Reading a Three-Helix Binder Against a Mediator Subunit, One Mutation at a Time

The target is Mediator of RNA polymerase II transcription subunit 9 from flowering plants (Mesangiospermae), possibly just one domain of it. It belongs to Mediator, the large complex that relays signals from transcription factors to RNA polymerase II. The site poses a mixed chemical problem. Its helices offer a long greasy surface, with Phe3, Phe6, Phe9, Leu12, Val13, Leu16, Phe40 and Leu47, but polar Ser10, Gln44 and Asn48 and acidic Glu21, Asp30 and Asp34 are part of it too. A binder has to cover the grease while giving the polar and charged groups suitable partners.

Target sequence: CCFLIFLAFSQLVEKLADAIETGTKDQNFDKLVDDLTTQFARCQQLLNSISGTISSKSMTVEGQKRKVEETMQQLNQRRELISKYRSCIEELVKSDNIR

The binder is a small protein of three helices. Helix 1 runs along the target from Phe3 to Glu21, helix 2 lies over the phenylalanines and Leu16, and helix 3 reaches from Asp30 to Ser51.

Starting binder sequence: SDDDDEEEEILKKLARDGVRKVRKYKKEIAKEGNSPAKKAIIKEGIIDLIQSIRNILPNHPGGKKNKKIRKLIKRMKKIEKQIRENL

Modelled complex:
Amino acid sequence: CCFLIFLAFSQLVEKLADAIETGTKDQNFDKLVDDLTTQFARCQQLLNSISGTISSKSMTVEGQKRKVEETMQQLNQRRELISKYRSCIEELVKSDNIR
Amino acid sequence: SDDDDEEEEILKKLARDGVRKVRKYKKEIAKEGNSPAKKAIIKEGIIDLIQSIRNILPNHPGGKKNKKIRKLIKRMKKIEKQIRENL
Repeated sequence: CCFLIFLAFSQLVEKLADAIETGTKDQNFDKLVDDLTTQFARCQQLLNSISGTISSKSMTVEGQKRKVEETMQQLNQRRELISKYRSCIEELVKSDNIR
Repeated sequence: SDDDDEEEEILKKLARDGVRKVRKYKKEIAKEGNSPAKKAIIKEGIIDLIQSIRNILPNHPGGKKNKKIRKLIKRMKKIEKQIRENL
């Protein structure tokens, strides 16, 4: 999870650096900012999901029976967010399309 | 103008520094295997890369006036704080 976030920001830094080195697509820079905004919003969603999971884990004595169901739902949500985030990173790399 | 050329060189230097950090952290993470130290290095890497993006964006021409960039920087600072506190 944390490593996936690191890879995402690595690709964002590299994409941003490539746009700066070429300098020729200033009109497309606004689109890059939009893509970055989307990526950071999704990163924040993932971080919020992780915080929720951590909180559930620390509440061991109270509501254990209820927590089993919540934990399963949170794990599924987390897996979906990770997959969505990975897909989003792949689309960002594709939109740079300088292969 | 002369000032534009100097600003462009500064921006390119910031961009190259960002790529250098990416390479540095990838190398460090690869060395650690599965250890608590690896998680700490990943965390610091994320923070450094966010800070790198935060330094690059406002230095792009018109970046300080760009409302999208200003909003993005505010979000990036919030995410940085979340990472420090929760990861």

Everything below, the structures as well as the verdicts on affinity, comes from computation and not from a binding experiment. Each round changes the baseline, the best design so far, in more than one place.

The first round puts isoleucine in place of Ala15, lysine in place of Leu72 and serine in place of Met76. Ala15, on helix 1, touches the target's Ala17 and Ile20; on helix 3, Leu72 covers Leu36, Thr37 and Phe40, and Met76 also meets Phe40. Predicted affinity decreases sharply, and the baseline stands. The model finds no trustworthy placement for this variant, so no new contacts can be read. A likely reason is that lysine and serine are poor partners for a greasy patch around Phe40.

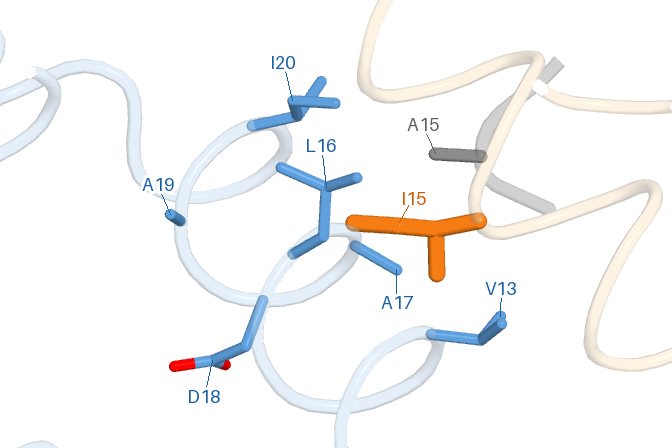
Isoleucine (orange) in place of Ala15 (gray), laid onto the earlier design's pose, near the target's Val13, Leu16, Ala17 and Ile20 (blue). The close-ups each come from a single predicted structure, whose polar contacts are dashed; the description keeps to bonds found in a majority of the models.

The next round places leucine in place of Lys68 and glutamate in place of Leu87. Lys68, on helix 3, forms salt bridges with the target's Asp30 and Asp34, while Leu87, at the chain's end, rests against Cys2 and Leu47. This pair is expected to reduce affinity by a large margin, so neither mutation is kept. Leu68 now meets only Val33, and Glu87 has no lasting contact. Losing a positive charge beside two aspartates probably hurts, though the two mutations cannot be separated.

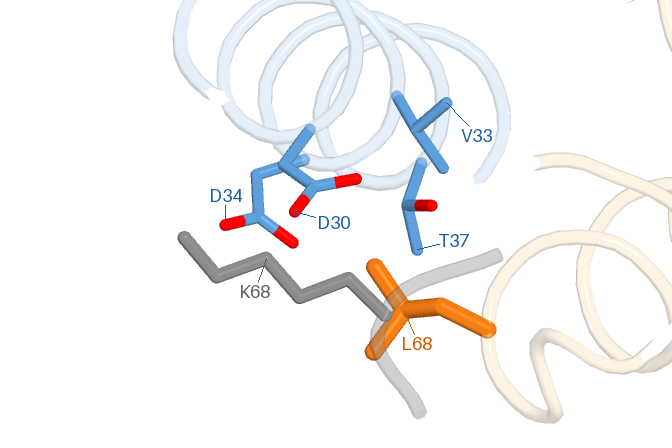
Leucine in place of Lys68, with the target's Asp30, Val33, Asp34 and Thr37.

Now valine stands in place of Leu11 and tryptophan in place of Leu72. Leu11, on helix 1, touches the target's Ile20; Leu72 sits over Leu36, Thr37 and Phe40. Predicted affinity decreases, and the baseline is unchanged. Both new residues keep the old contacts, but the binder's Ile50 and Ile53 lose Phe40, and Lys68 loses its salt bridge with Asp30. Tryptophan's bulk may be disturbing its surroundings.

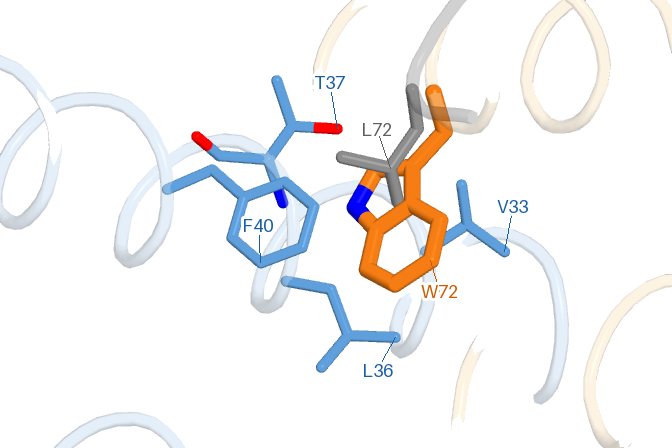
Tryptophan in place of Leu72, with the target's Val33, Leu36, Thr37 and Phe40.

In this round glycine replaces Lys39 and arginine replaces Ile79. Lys39, on helix 2, has no steady contact with the target, whereas Ile79, on helix 3, lies against Phe40 and Gln44. The model expects a large reduction in affinity, and the baseline carries on. Arg79 still touches Phe40 and Gln44, adds Leu47 and hydrogen-bonds to Gln44. More contact does not help here, perhaps because a charged group is costly to place against greasy neighbors.

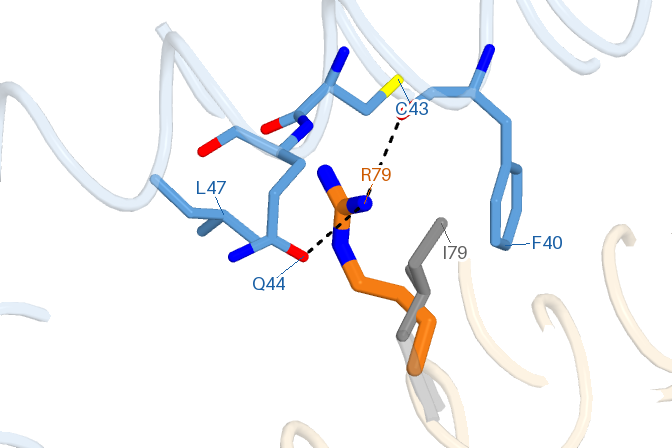
Arginine in place of Ile79, with the old binder laid onto the new pose, near the target's Phe40, Cys43, Gln44 and Leu47.

Three mutations come next: glutamate in place of Arg16, valine in place of Leu57 and tyrosine in place of Leu87. Arg16, on helix 1, pairs with the target's Glu21; Leu57, on helix 2, fills in against Leu16, Phe29 and Leu36; Leu87 touches Cys2 and Leu47. Predicted affinity decreases greatly, and all three are dropped. The predicted complex is too uncertain to show new contacts. Glutamate facing Glu21 would set like charges against each other, a plausible part of the loss.

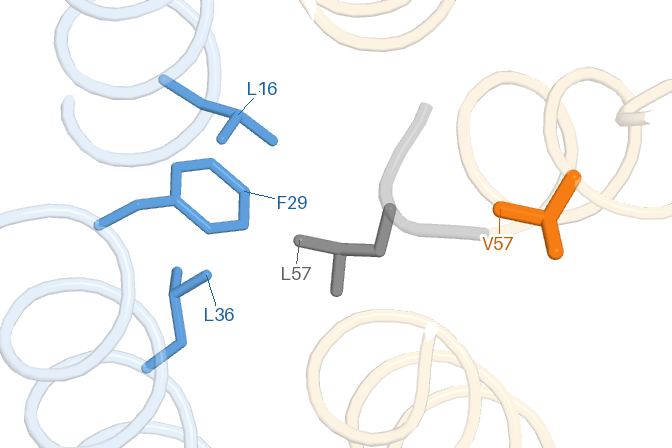
Valine in place of Leu57, laid onto the earlier design's pose, near the target's Leu16, Phe29 and Leu36.

The following round has leucine in place of Lys12, glycine in place of Lys26 and serine in place of Arg75. On helix 1, Lys12 lies beside the target's Glu21 and Lys26 against Phe6; on helix 3, Arg75 covers Phe40 and Ala41 and hydrogen-bonds to Gln44. Together they are expected to reduce affinity severely, leaving the baseline as it was. Again the model cannot settle the binder's position. The shorter side chains at 26 and 75 probably give up useful cover, but their shares are unknown.

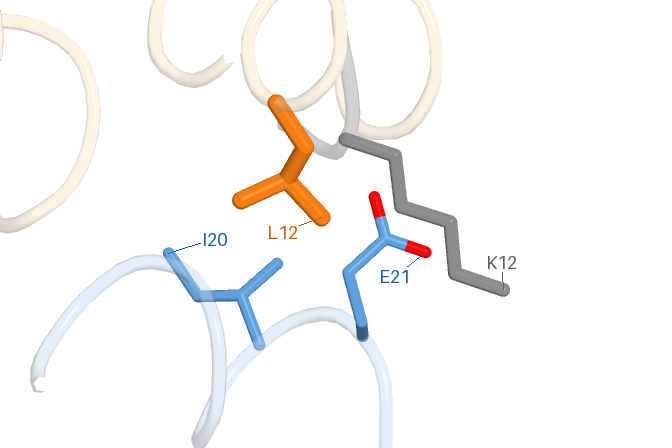
Leucine in place of Lys12, laid onto the earlier design's pose, near the target's Ile20 and Glu21.

Here alanine goes in place of Ile46 and leucine in place of Arg75. Ile46, on helix 2, touches the target's Ile5, Phe6 and Phe9; Arg75 has the contacts just described. Predicted affinity increases, and this design, with both mutations, becomes the baseline. Ala46 keeps Phe6 and Phe9 but gives up Ile5, while Leu75 holds Phe40, Ala41 and Gln44 without the hydrogen bond. An uncharged, greasy side chain plausibly suits Phe40 and Ala41 better than arginine does.

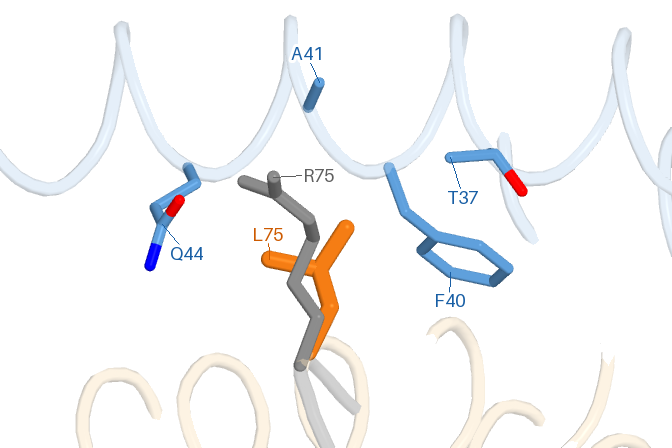
Leucine in place of Arg75, with the target's Thr37, Phe40, Ala41 and Gln44.

On this new baseline, leucine is tried in place of Lys26, phenylalanine in place of Ile42 and tyrosine in place of Leu75. Lys26 touches the target's Phe6; Ile42, on helix 2, touches Cys2, Phe3 and Phe6; Leu75 covers Phe40, Ala41 and Gln44. Predicted affinity falls steeply, and the baseline holds. The whole binder shifts: Leu26 ends up near the target's Leu46 and Leu47, Phe42 loses steady contact, and Tyr75 keeps its neighbors. The added aromatic bulk may not fit the original arrangement.

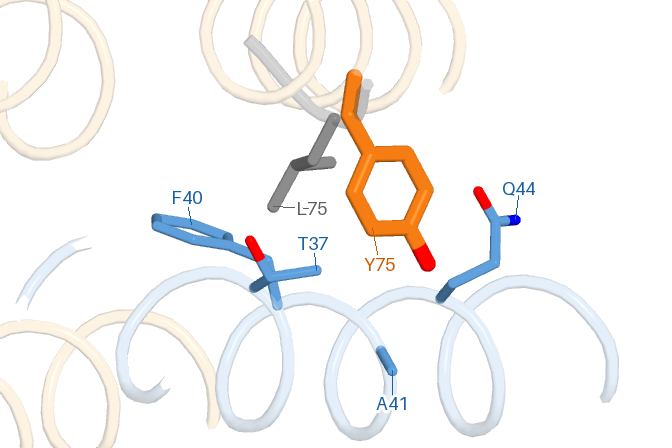
Tyrosine in place of Leu75, with the target's Thr37, Phe40, Ala41 and Gln44.

Two trims follow, valine in place of Ile42 and valine in place of Ile69. Ile42 touches the target's Cys2, Phe3 and Phe6, and Ile69, on helix 3, touches Val33. Predicted affinity is essentially unchanged, so the baseline is kept. Val42 retains all its contacts, and Val69 adds Phe29 to Val33. Valine is only slightly smaller than isoleucine and similarly greasy, which fits the flat result.

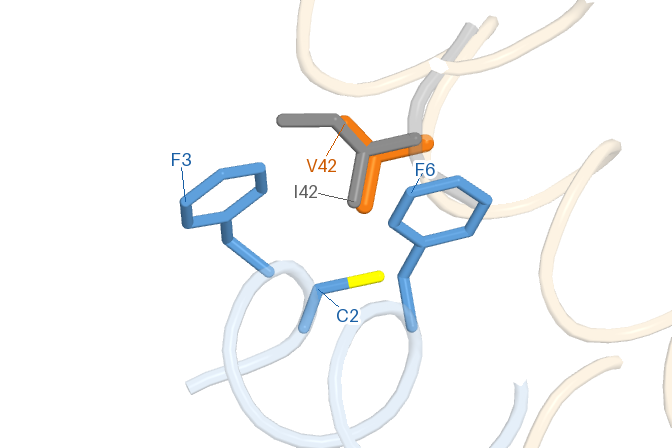
Valine in place of Ile42, with the target's Cys2, Phe3 and Phe6.

The next pair, both on helix 3, is alanine in place of Leu72 and histidine in place of Gln82. Leu72 covers the target's Leu36, Thr37 and Phe40; Gln82 lies on Leu47 and hydrogen-bonds to Asn48. The change is expected to reduce affinity, and neither mutation is carried forward. Ala72 only grazes Leu36 and Thr37, and His82 keeps Leu47 without the hydrogen bond. Alanine is probably too short to fill leucine's place, though the lost hydrogen bond may matter as well.

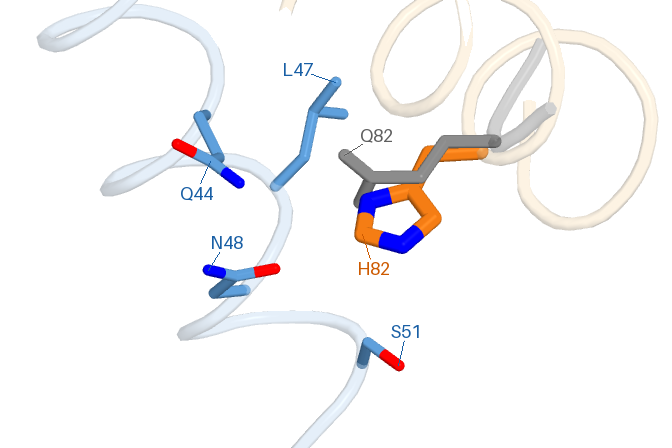
Histidine in place of Gln82, with the target's Gln44, Leu47, Asn48 and Ser51.

Alanine then takes the place of Tyr25, valine that of Ile29 and glutamine that of Met76. Tyr25 and Ile29, on helix 1, both touch the target's Phe6, and Met76 touches Phe40. Predicted affinity decreases, and the baseline remains. Every one of these contacts survives, and Val29 even adds Phe3. The contact list therefore does not explain the drop; less greasy surface at positions 25 and 76 is one possibility.

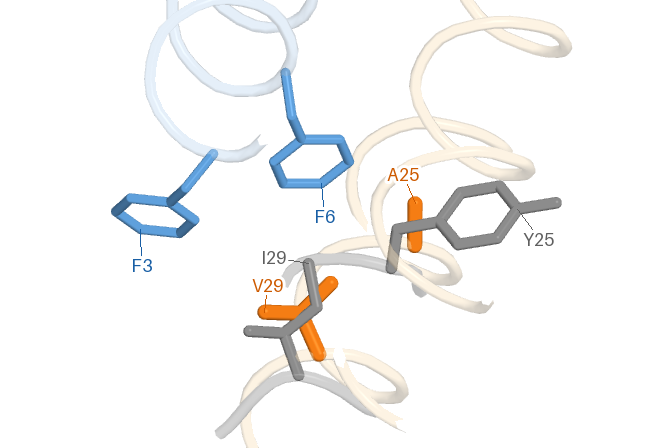
Valine in place of Ile29 and alanine in place of Tyr25, with the target's Phe3 and Phe6.

This round brings in polar groups: aspartate in place of Ile42 and histidine in place of Leu75. Ile42 touches the target's Cys2, Phe3 and Phe6, while Leu75 covers Phe40, Ala41 and Gln44. The model sees no real change in affinity, and the baseline is not replaced. Asp42 keeps Cys2 and Phe3, and His75 keeps only Gln44, now through a hydrogen bond. That polar pairing may offset some lost packing.

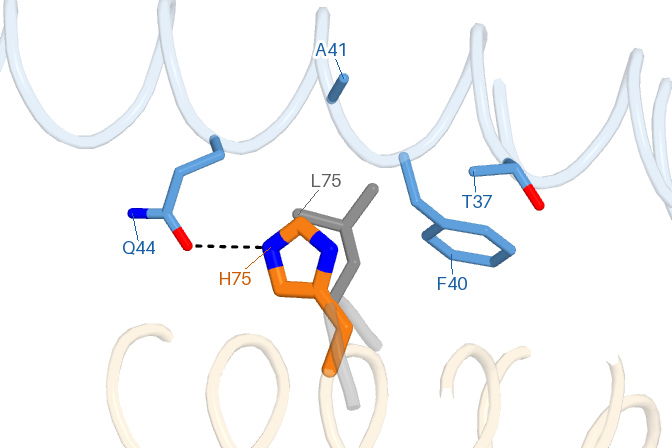
Histidine in place of Leu75, with the target's Thr37, Phe40, Ala41 and Gln44.

Next come phenylalanine in place of Gly45, methionine in place of Leu49 and methionine in place of Ile79. On helix 2, Gly45 just brushes the target's Phe6, and Leu49 covers Phe6, Phe9, Ser10 and Val13; Ile79 meets Phe40, Cys43 and Gln44. A large decrease in affinity is predicted, and the baseline stays. Phe45 gains Phe9 and Ser10, and Met79 adds Phe9 and Leu47, but Met49 retains only Val13. A large ring where there was no side chain probably forces its neighbors to move.

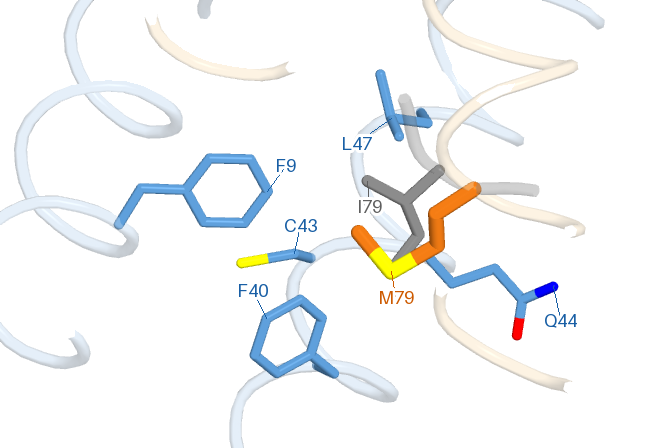
Methionine in place of Ile79, with the target's Phe9, Phe40, Cys43, Gln44 and Leu47.

Serine now replaces Arg16, leucine replaces Ile53 and threonine replaces His60. Arg16 pairs with the target's Glu21; Ile53, on helix 2, touches Leu12, Val13 and Phe40; His60, in a loop, rests on Phe29. Predicted affinity stays about level, and the baseline is retained. Ser16 loses its contact, Leu53 adds Leu16, and Thr60 still meets Phe29. Leucine's similar size and greasiness may help balance the lost charge pair.

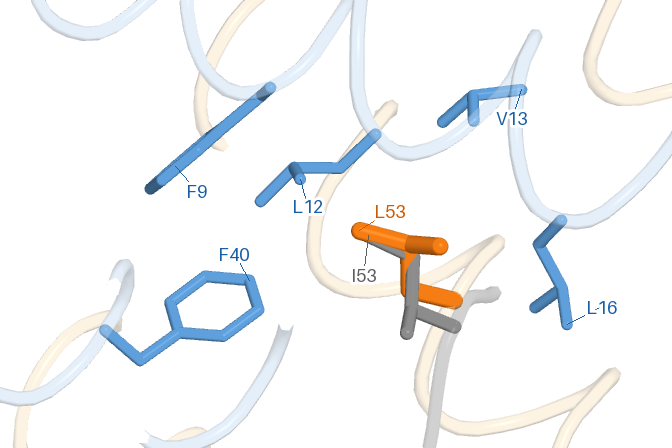
Leucine in place of Ile53, with the target's Phe9, Leu12, Val13, Leu16 and Phe40.

Another trio puts methionine in place of Ile53, valine in place of Ile79 and leucine in place of Asn86. Ile53 touches the target's Leu12, Val13 and Phe40; Ile79 touches Phe40, Cys43 and Gln44; Asn86, near the end of helix 3, only skims Ser51. Predicted affinity increases, and all three mutations enter the baseline. Met53 adds Phe9 and Leu16, Val79 keeps Phe40 and Gln44, and Leu86 reaches Leu47 as well as Ser51. The extra greasy contact probably helps, but the credit cannot be divided.

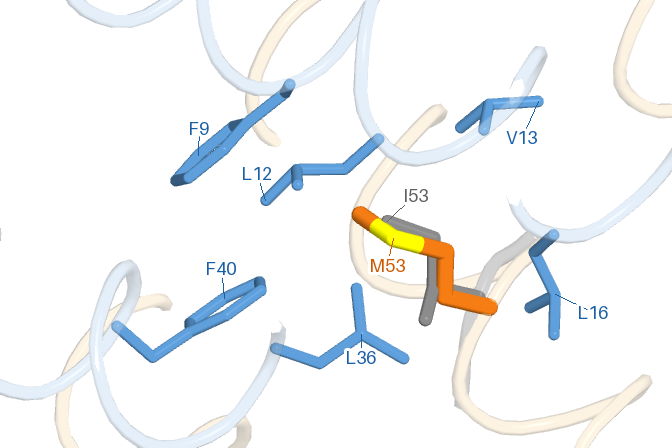
Methionine in place of Ile53, with the target's Phe9, Leu12, Val13, Leu16, Leu36 and Phe40.

With that baseline in place, histidine stands in place of Lys26, phenylalanine in place of Leu57 and tyrosine in place of Val79. Lys26 touches the target's Phe6, Leu57 covers Leu16, Phe29 and Leu36, and Val79 meets Phe40 and Gln44. Affinity is expected to drop a long way, and the baseline survives. Yet His26 gains a hydrogen bond to Ser10, Phe57 adds Val33, and Tyr79 reaches Ile5, Phe9, Cys43 and Leu47. These contacts do not explain the loss; the bulk of the new rings may strain the fit.

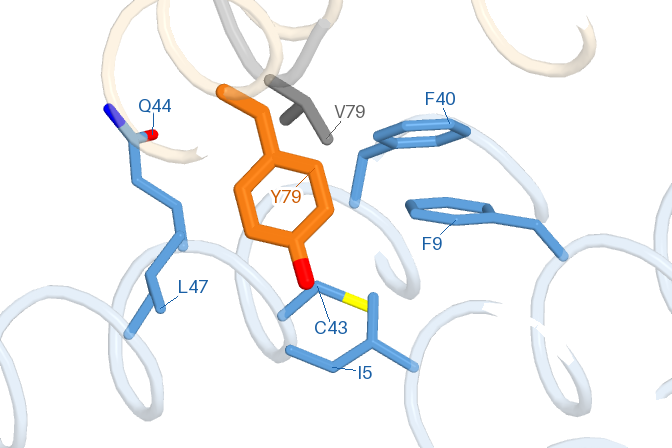
Tyrosine in place of Val79, with the target's Ile5, Phe9, Phe40, Cys43, Gln44 and Leu47.

The best design is therefore the one carrying alanine at 46, methionine at 53, leucine at 75, valine at 79 and leucine at 86. Its predicted affinity is far above that of the starting binder.

Final binder sequence: SDDDDEEEEILKKLARDGVRKVRKYKKEIAKEGNSPAKKAIIKEGAIDLIQSMRNILPNHPGGKKNKKIRKLIKLMKKVEKQIRELL

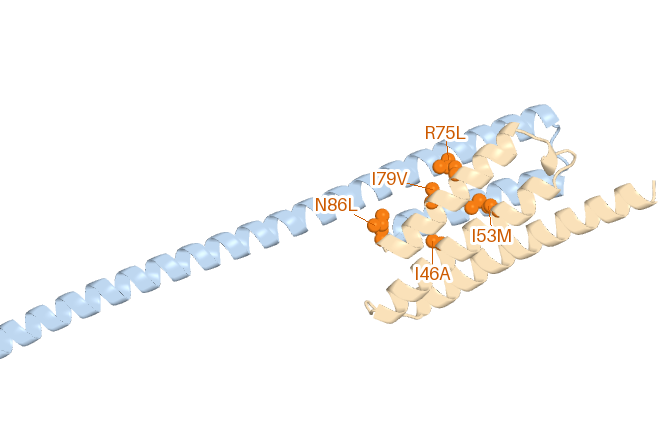
The whole final complex, target in pale blue and binder in pale orange, with the side chains that differ from the start as orange spheres.

What does this target want from a binder? The predictions favor a greasy core facing Phe6, Phe9, Val13, Leu16 and Phe40, built from helix 2 residues such as Leu49, Met53 and Leu57 and helix 3 residues such as Leu72, Leu75 and Val79. Position 72 seems to want a mid-sized greasy side chain, since lysine, tryptophan and alanine all came with losses. At 79, small branched side chains appear in the better designs, while arginine, methionine and tyrosine came with large drops. Position 75 accepts leucine and perhaps histidine, and position 42 tolerates valine and perhaps even aspartate. Near the acidic residues, Lys68 is worth keeping beside Asp30 and Asp34. A positive charge at 16 suits Glu21, although serine there came at no clear cost; glutamate is the riskier choice. At the far end of helix 3, Leu86 beside Leu47 looks useful. The things to avoid are charges against the greasy core, large rings squeezed into filled places, and the assumption that more contacts mean higher predicted affinity. Because mutations always arrived together, each of these lessons is a lead to test alone, not a settled rule.